The starting design was a 116-residue nanobody (VHH) modelled against PqqD, the bacterial peptide chaperone of pyrroloquinoline quinone biosynthesis.

Target sequence: MPVTAAAIPRLHPKARLQRDEVRGREVLLYPEGLVGLNATGAAIVALCDGVRSLADIVATLERRYGASGLERDVAAFLDGLAAKGLVLYGP

Starting nanobody: QLQLVESGGGLVQAGGSLRLSCTASGSTNSMGWFRQGPGKEREFVAVIDWFSGETYYVDSVKGRFTISRDNAKNTLYLQMNSLKSEDTAVYYCAAEKFASFDEYYWGKGTRVTVSS

Co-folded model of the target and the binder:
């Protein structure tokens, strides 16, 4: 189900963002394994704090990057993480 | 699906210059150039992190090639100066999709021939 602008994502409690020094990239670690993230994916995960809505995350990134039109890409990425059980959408 | 379209290849004399372009159909995390010379494996040439603007080059092109981007046009450039016969190759645009899980895309390539 597509995430809405009001949804408030948070990282699964047992997942954590970590720098993989061997490969020079960010990874999201969890008990069953890891998922590699690029810089823009890691930036989204870092904002999944259970307080910021999807709209808040998109606004933050668009300001940071001097960009517009990121909402579809951010939403799709978060839905991908949610499908893996790594992101949860709160009440 | 991210689509990449290259242009700017052609025949040029040694010592000459060419500018390659690549337009992406959507937002990227990074974009770069690879090349494949006759009888050789595809090799890395240059990459730019799209939003930070940080660049990296293979040693053989440093000082001669400049990678750059135009964010407004979703377009990557490679300015190739002081071309040598060993630069003859098909040049491929490559990109990593914005906020993706190892989603990489390649263009069809543009041929550069450097005559001596």
């Amino acid at each position: 189900m597509p995430v809405t602008a009001a949804a408030i994502p948070r990282l699964h409690p047992k997942a954590r963002l970590q720098r993989d020094e061997v490969r020079g990239r960010e990874v999201l670690l969890y008990p069953e394994g890891l998922v590699g993230l690029n810089a823009t994916g890691a930036a989204i995960v870092a904002l999944c704090d259970g307080v910021r809505s999807l709209a808040d995350i998109v606004a933050t990134l668009e300001r940071r990057y001097g960009a517009s039109g990121l909402e579809r890409d951010v939403a799709a990425f978060l839905d991908g993480l949610a499908a893996k059980g790594l992101v949860l959408y709160g009440p | 699906q991210l689509q990449l379209v290259e242009s700017g290849g052609g025949l040029v004399q040694a010592g000459g210059s060419l500018r390659l372009s690549c337009t992406a159909s959507g937002s990227t995390n990074s974009m770069g150039w690879f090349r494949q010379g006759p009888g050789k494996e595809r090799e890395f040439v240059a990459v730019i992190d799209w939003f930070s603007g940080e660049t990296y080059y293979v040693d053989s092109v440093k000082g001669r090639f400049t990678i750059s981007r135009d964010n407004a046009k979703n377009t990557l450039y490679l300015q190739m100066n002081s071309l040598k016969s060993e630069d003859t190759a098909v040049y491929y645009c490559a990109a990593e999709k914005f906020a993706s899980f190892d989603e990489y895309y390649w263009g069809k390539g543009t041929r550069v021939t450097v005559s001596s």

Residues are numbered sequentially along each chain, not by an antibody scheme. The nanobody sat over the target's loop residue N38 and the helix beginning at A39 and T40, hydrogen-bonding there through its own N29, E96, K97, A99 and S100. On one side, binder F51 and F98 lay against target T40 and Y65, with F98 also reaching L70 and D73. On the other, binder F101 covered target V35, L37, F77, G80 and L81, and binder D102 formed a salt bridge with target R25.

Nothing was measured: all structures were predicted, and each effect was judged from the computed interface. Each design was compared with the baseline, the best design up to that point.

F51I+F98S ranked far worse than the starting design. The model could not place this nanobody reliably, so there were no new contacts to read. Both mutations removed aromatic rings from beside target T40 and Y65, and the small, polar serine was probably a poor substitute there, but the two effects could not be separated.

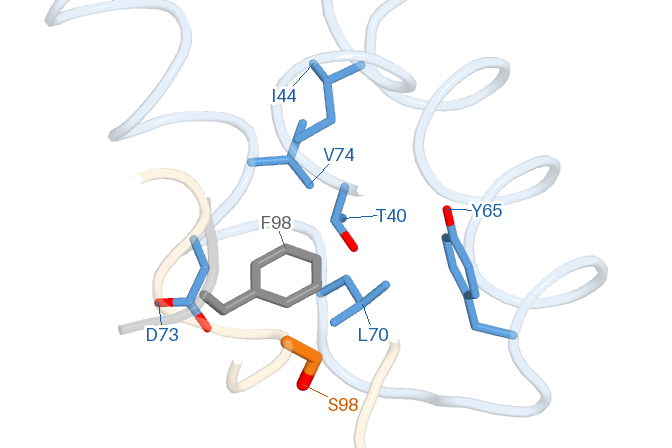
F98S near target T40, Y65, L70 and D73, with the old side chain in gray, the new one in orange and target residues in blue. Only one of the repeated predictions is pictured each time, with dashes for its possible hydrogen bonds; the description keeps to bonds found in a majority of the models.

N29D+A99G+F101Y ranked about level with the baseline and was not kept. Binder D29 retained the asparagine's hydrogen bonds, G99 lost alanine's contact with target F77, and Y101 stayed on the hydrophobic patch, touching target K84 instead of G80. Target N38 gained hydrogen bonds to the backbone of binder S100 but lost contact with binder E96. Gains and losses may have cancelled.

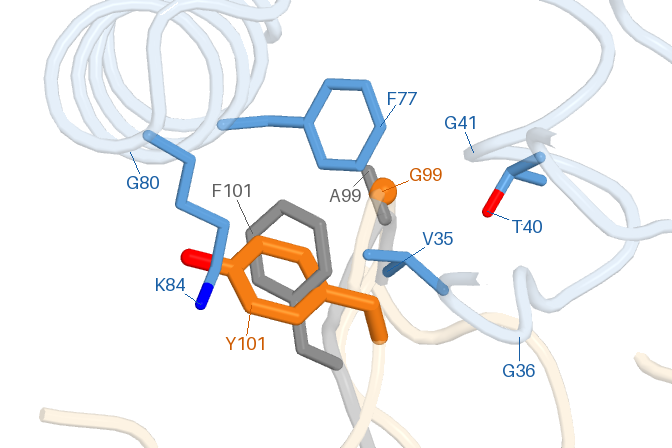
F101Y and A99G with target V35, T40, F77 and K84.

F51M+F101Y left predicted binding essentially unchanged. The flexible methionine kept the contacts with target T40 and Y65 and added A39 and A43. This time the tyrosine left the hydrophobic patch for target R25 and G36, so its placement seemed to depend on the accompanying mutations. The pair was tolerated but not carried forward.

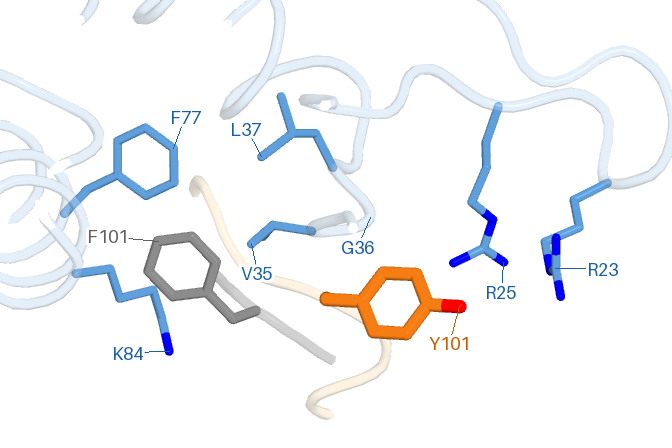
F101Y among target R25, V35, G36, L37 and F77.

F98Y+S100A+Y104F was strongly disfavored by the calculation, and no dependable binding geometry emerged. The mutations added a hydroxyl to the ring facing target Y65 and L70, removed the serine hydroxyl that bonded to target N38, and altered a residue that only grazed target R25. Any of these could have contributed.

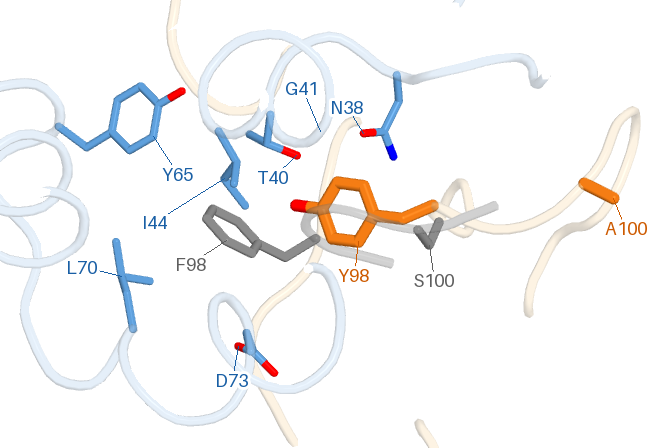
F98Y and S100A laid onto the earlier design's pose, with target N38, T40, Y65 and L70.

N29D+S30A+A99G made no appreciable difference to the ranking, and the starting design remained the baseline. Binder position 30 had no consistent target contact as either serine or alanine. As before, D29 preserved the hydrogen bonds to target A39 and T40, G99 gave up target F77, and the backbone of binder S100 gained bonds to target N38.

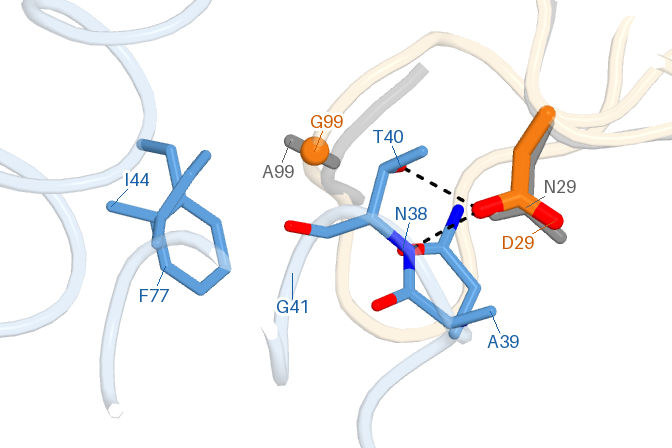
N29D and A99G beside target N38, A39, T40 and F77.

A99M+D102E was predicted to bind far worse, and its position on the target was uncertain. Binder A99 had fitted closely against target T40 and F77, where methionine may have been too bulky. The longer glutamate kept the negative charge but could have disturbed the salt bridge to target R25. Neither mutation was tested alone.

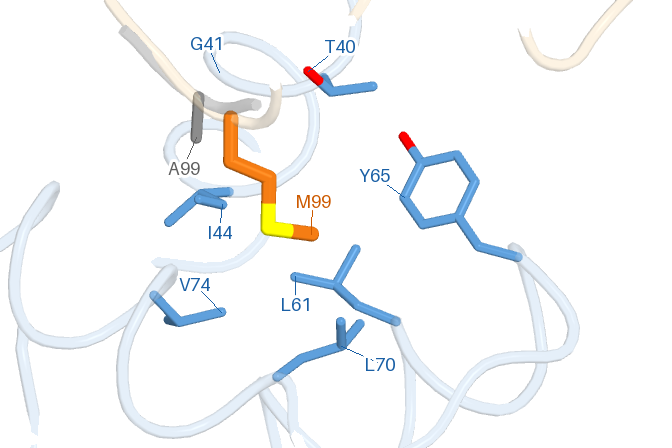
A99M with target T40, G41, I44 and Y65.

F98I+A99G+S100R was predicted to impair binding severely. Without a trustworthy model of the complex, only the old contacts offered clues. A branched aliphatic side chain replaced the ring against target Y65 and L70, and a long, charged arginine replaced the serine at target N38. Since A99G had been tolerated in other combinations, these two were the likelier causes.

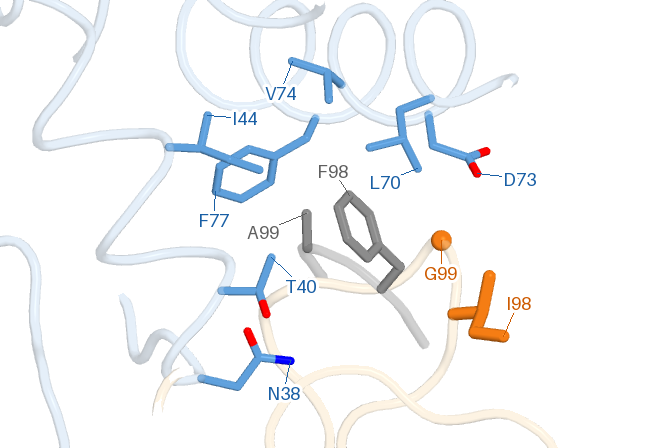
F98I and A99G near target T40, L70, D73 and F77.

N29D alone ranked better and became the baseline. Aspartate kept the hydrogen bonds to the backbone of target A39 and T40 and to the T40 side chain. The first turn of a helix exposes backbone NH groups and carries a partial positive charge, so a carboxylate plausibly capped it better than a neutral amide. The backbone of binder S100 again bonded to target N38, while binder E96 left N38 for a salt bridge with target R25. The earlier designs containing N29D had shown no gain, suggesting that their other mutations masked it.

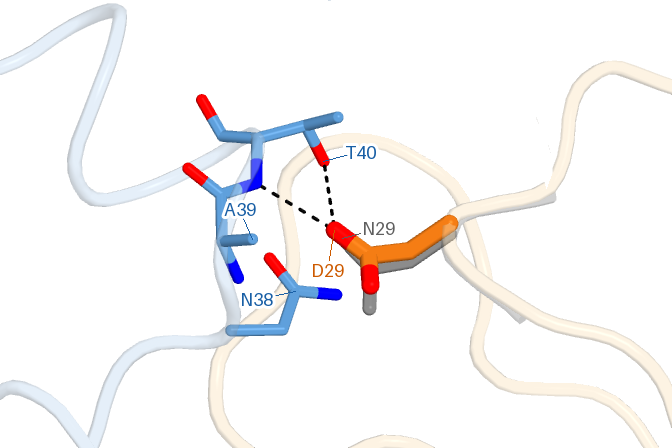
N29D with target N38, A39 and T40.

S27N+T28V+E96Q was predicted to improve binding, and all three mutations were carried forward. Binder S27 had only brushed target L70 and D73. The longer asparagine rested against L70 and hydrogen-bonded to D73 and the backbone of target G69. Binder position 28 made no persistent contact before or after, and Q96 gave up the salt bridge to target R25, only skimming N38. The new N27 contacts were the most plausible source of the gain, although no design isolated them.

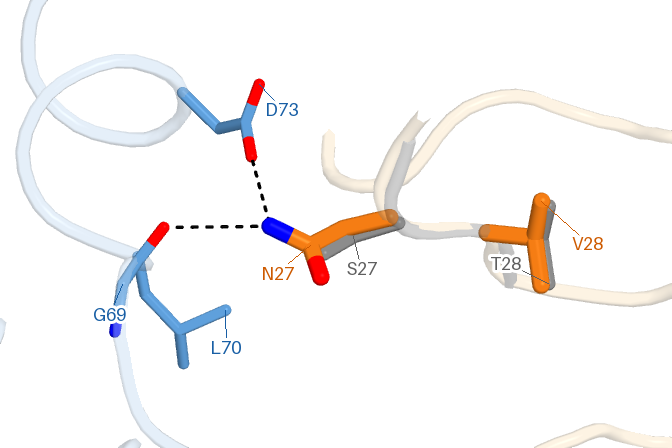
S27N and T28V with target G69, L70 and D73.

S100L was predicted to destabilize the complex greatly. The backbone hydrogen bonds to target N38 survived, but the bond from the serine hydroxyl disappeared, and binder D102 lost its contact with target G36. The missing bond was not necessarily the main cost, since a bulky, nonpolar leucine may simply have fitted poorly in this polar spot.

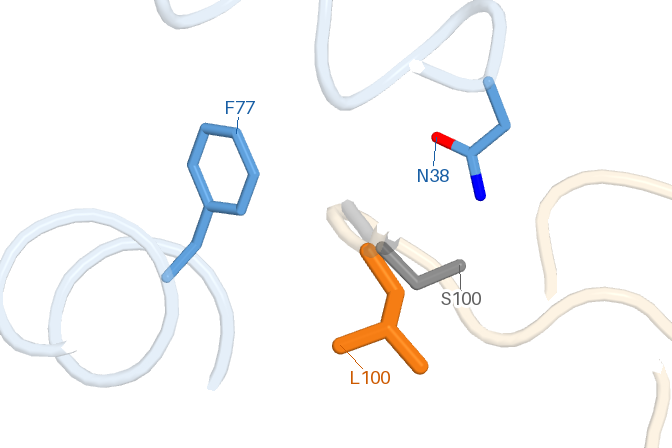
S100L with target N38 and F77.

D29I+Q96G ranked far below the baseline, and the model found no convincing arrangement of the two proteins. An isoleucine side chain cannot accept the hydrogen bonds that aspartate received from target A39 and T40, so loss of the helix cap was a likely cause. Binder Q96 had made little contact, but glycine there might also have loosened the binding loop.

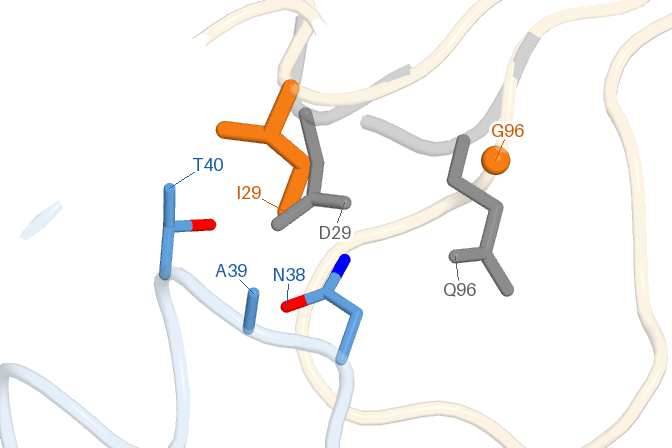
D29I and Q96G laid onto the earlier design's pose, with target N38, A39 and T40.

K97L+A99G was favored by the calculation and became the baseline. Both positions kept their backbone hydrogen bonds, L97 to target N38 and G99 to target T40. The other changes were losses: binder position 99 no longer touched target F77, binder F98 left target D73, and the side chain of binder S100 stopped bonding to target N38. The contacts did not explain the gain. That the serine bond was dispensable here did suggest that S100L had suffered mainly from leucine's bulk or nonpolar character.

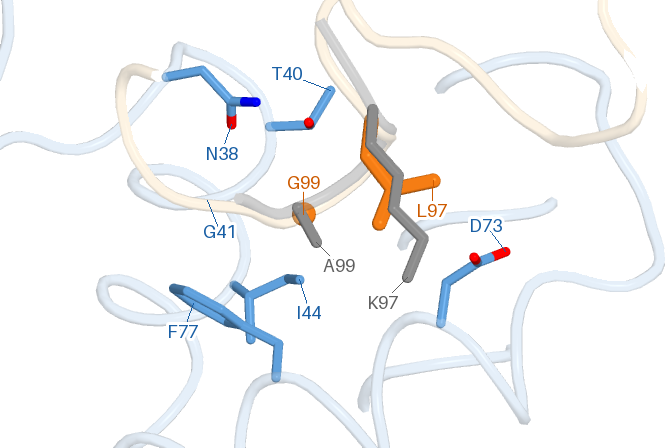
A99G and K97L near target N38, T40, G41 and F77.

F98A was predicted to bind much worse, and the nanobody no longer had a well-defined placement. A methyl group could hardly fill the space that the phenyl ring had occupied against target T40, Y65 and L70. This single mutation supported the idea that losing F98 had contributed to the earlier drops with serine and isoleucine.

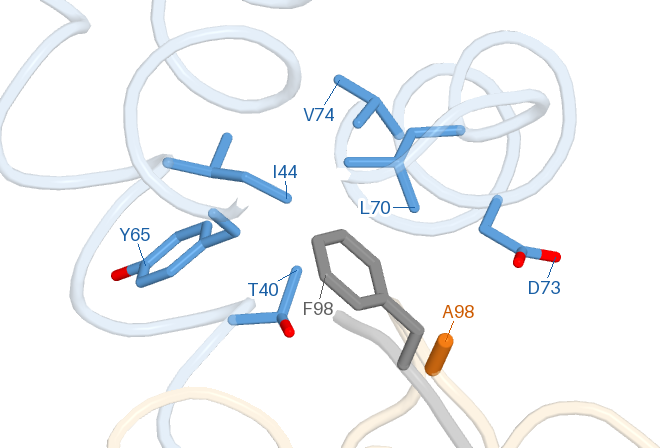
F98A with target T40, I44, Y65 and L70.

G99A ranked worse, so glycine stayed. Alanine kept the backbone bond to target T40 and restored the contact with target F77, and binder F98 regained target D73, so added contacts did not mean a better prediction. Glycine may have allowed a more relaxed loop conformation against the helix. Its advantage was isolated only in this background, as earlier combinations containing A99G had ranked level at best until it was paired with K97L.

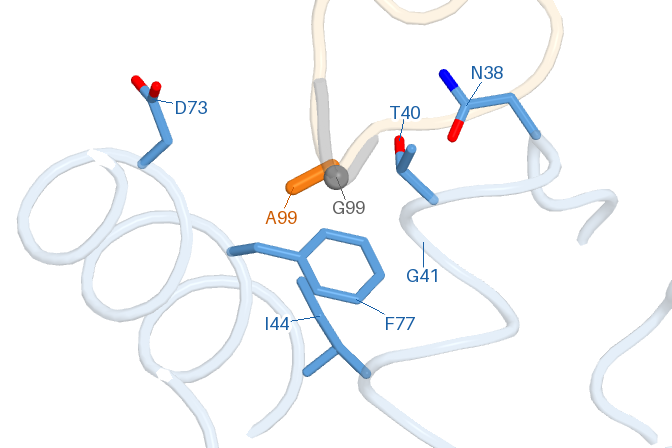
G99A beside target T40, G41, D73 and F77.

F98Y was heavily disfavored by the calculation. Tyrosine touched the same target residues as phenylalanine, T40, Y65 and L70, so the contacts alone gave no reason. The added hydroxyl may have been crowded, or buried without a good partner. This mutation could by itself have accounted for the earlier result with F98Y+S100A+Y104F.

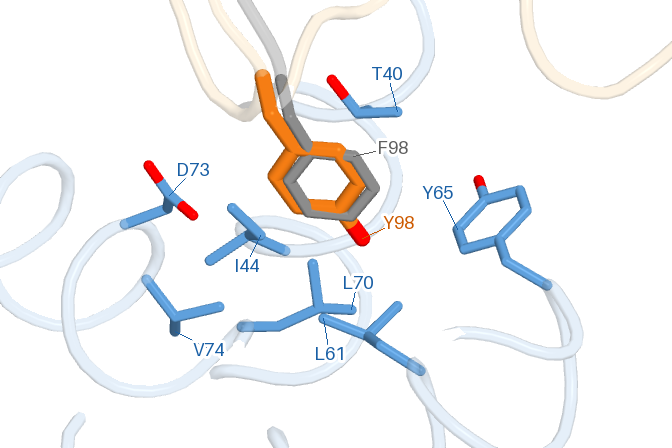
F98Y among target T40, I44, L61, Y65 and L70.

F98M was predicted to impair binding sharply. Methionine reached target T40, Y65 and L70 and added D73, while binder N27 lost its contact with L70. Hydrophobic character was apparently not enough. Taken with the other substitutions here, this suggested a site suited to the flat, rigid shape of an unsubstituted phenyl ring.

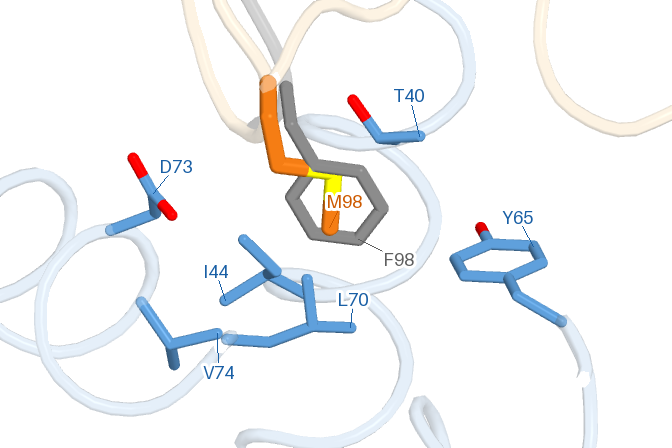
F98M with target T40, Y65, L70 and D73.

The best design overall was S27N+T28V+N29D+E96Q+K97L+A99G. It ranked far better than the starting design, and its interface was predicted with confidence.

Final nanobody: QLQLVESGGGLVQAGGSLRLSCTASGNVDSMGWFRQGPGKEREFVAVIDWFSGETYYVDSVKGRFTISRDNAKNTLYLQMNSLKSEDTAVYYCAAQLFGSFDEYYWGKGTRVTVSS

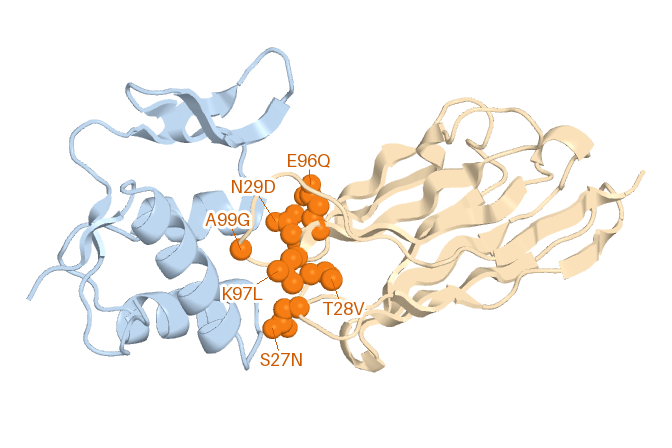
The whole final complex, with the target in pale blue, the binder in pale orange and side chains that differ from the start as orange spheres.

Against this target, the predictions favored a hydrogen-bonded center with hydrophobic contacts on both sides. At the center, they preferred aspartate at binder position 29 to cap the target helix at A39 and T40, while the backbone of binder residues 97, 99 and 100 held target N38 and T40. Small residues suited that loop, with glycine at 99 and serine at 100. Binder position 98 needed phenylalanine against target T40, Y65 and L70, and asparagine at 27 probably helped by reaching target G69, L70 and D73.

Binder F51 against target T40 and Y65, F101 on target V35, L37, F77 and L81, and D102 paired with target R25 completed the interface. Methionine at 51 and tyrosine at 101 were tolerated without gain, and the separate contributions of binder V28, Q96 and L97 remained unknown. The predictions argued most clearly against replacing F98, even with tyrosine or methionine, and against leucine at 100. On the weaker evidence of combined mutations, they also disfavored a nonpolar residue at 29 and long side chains at 99 or 100.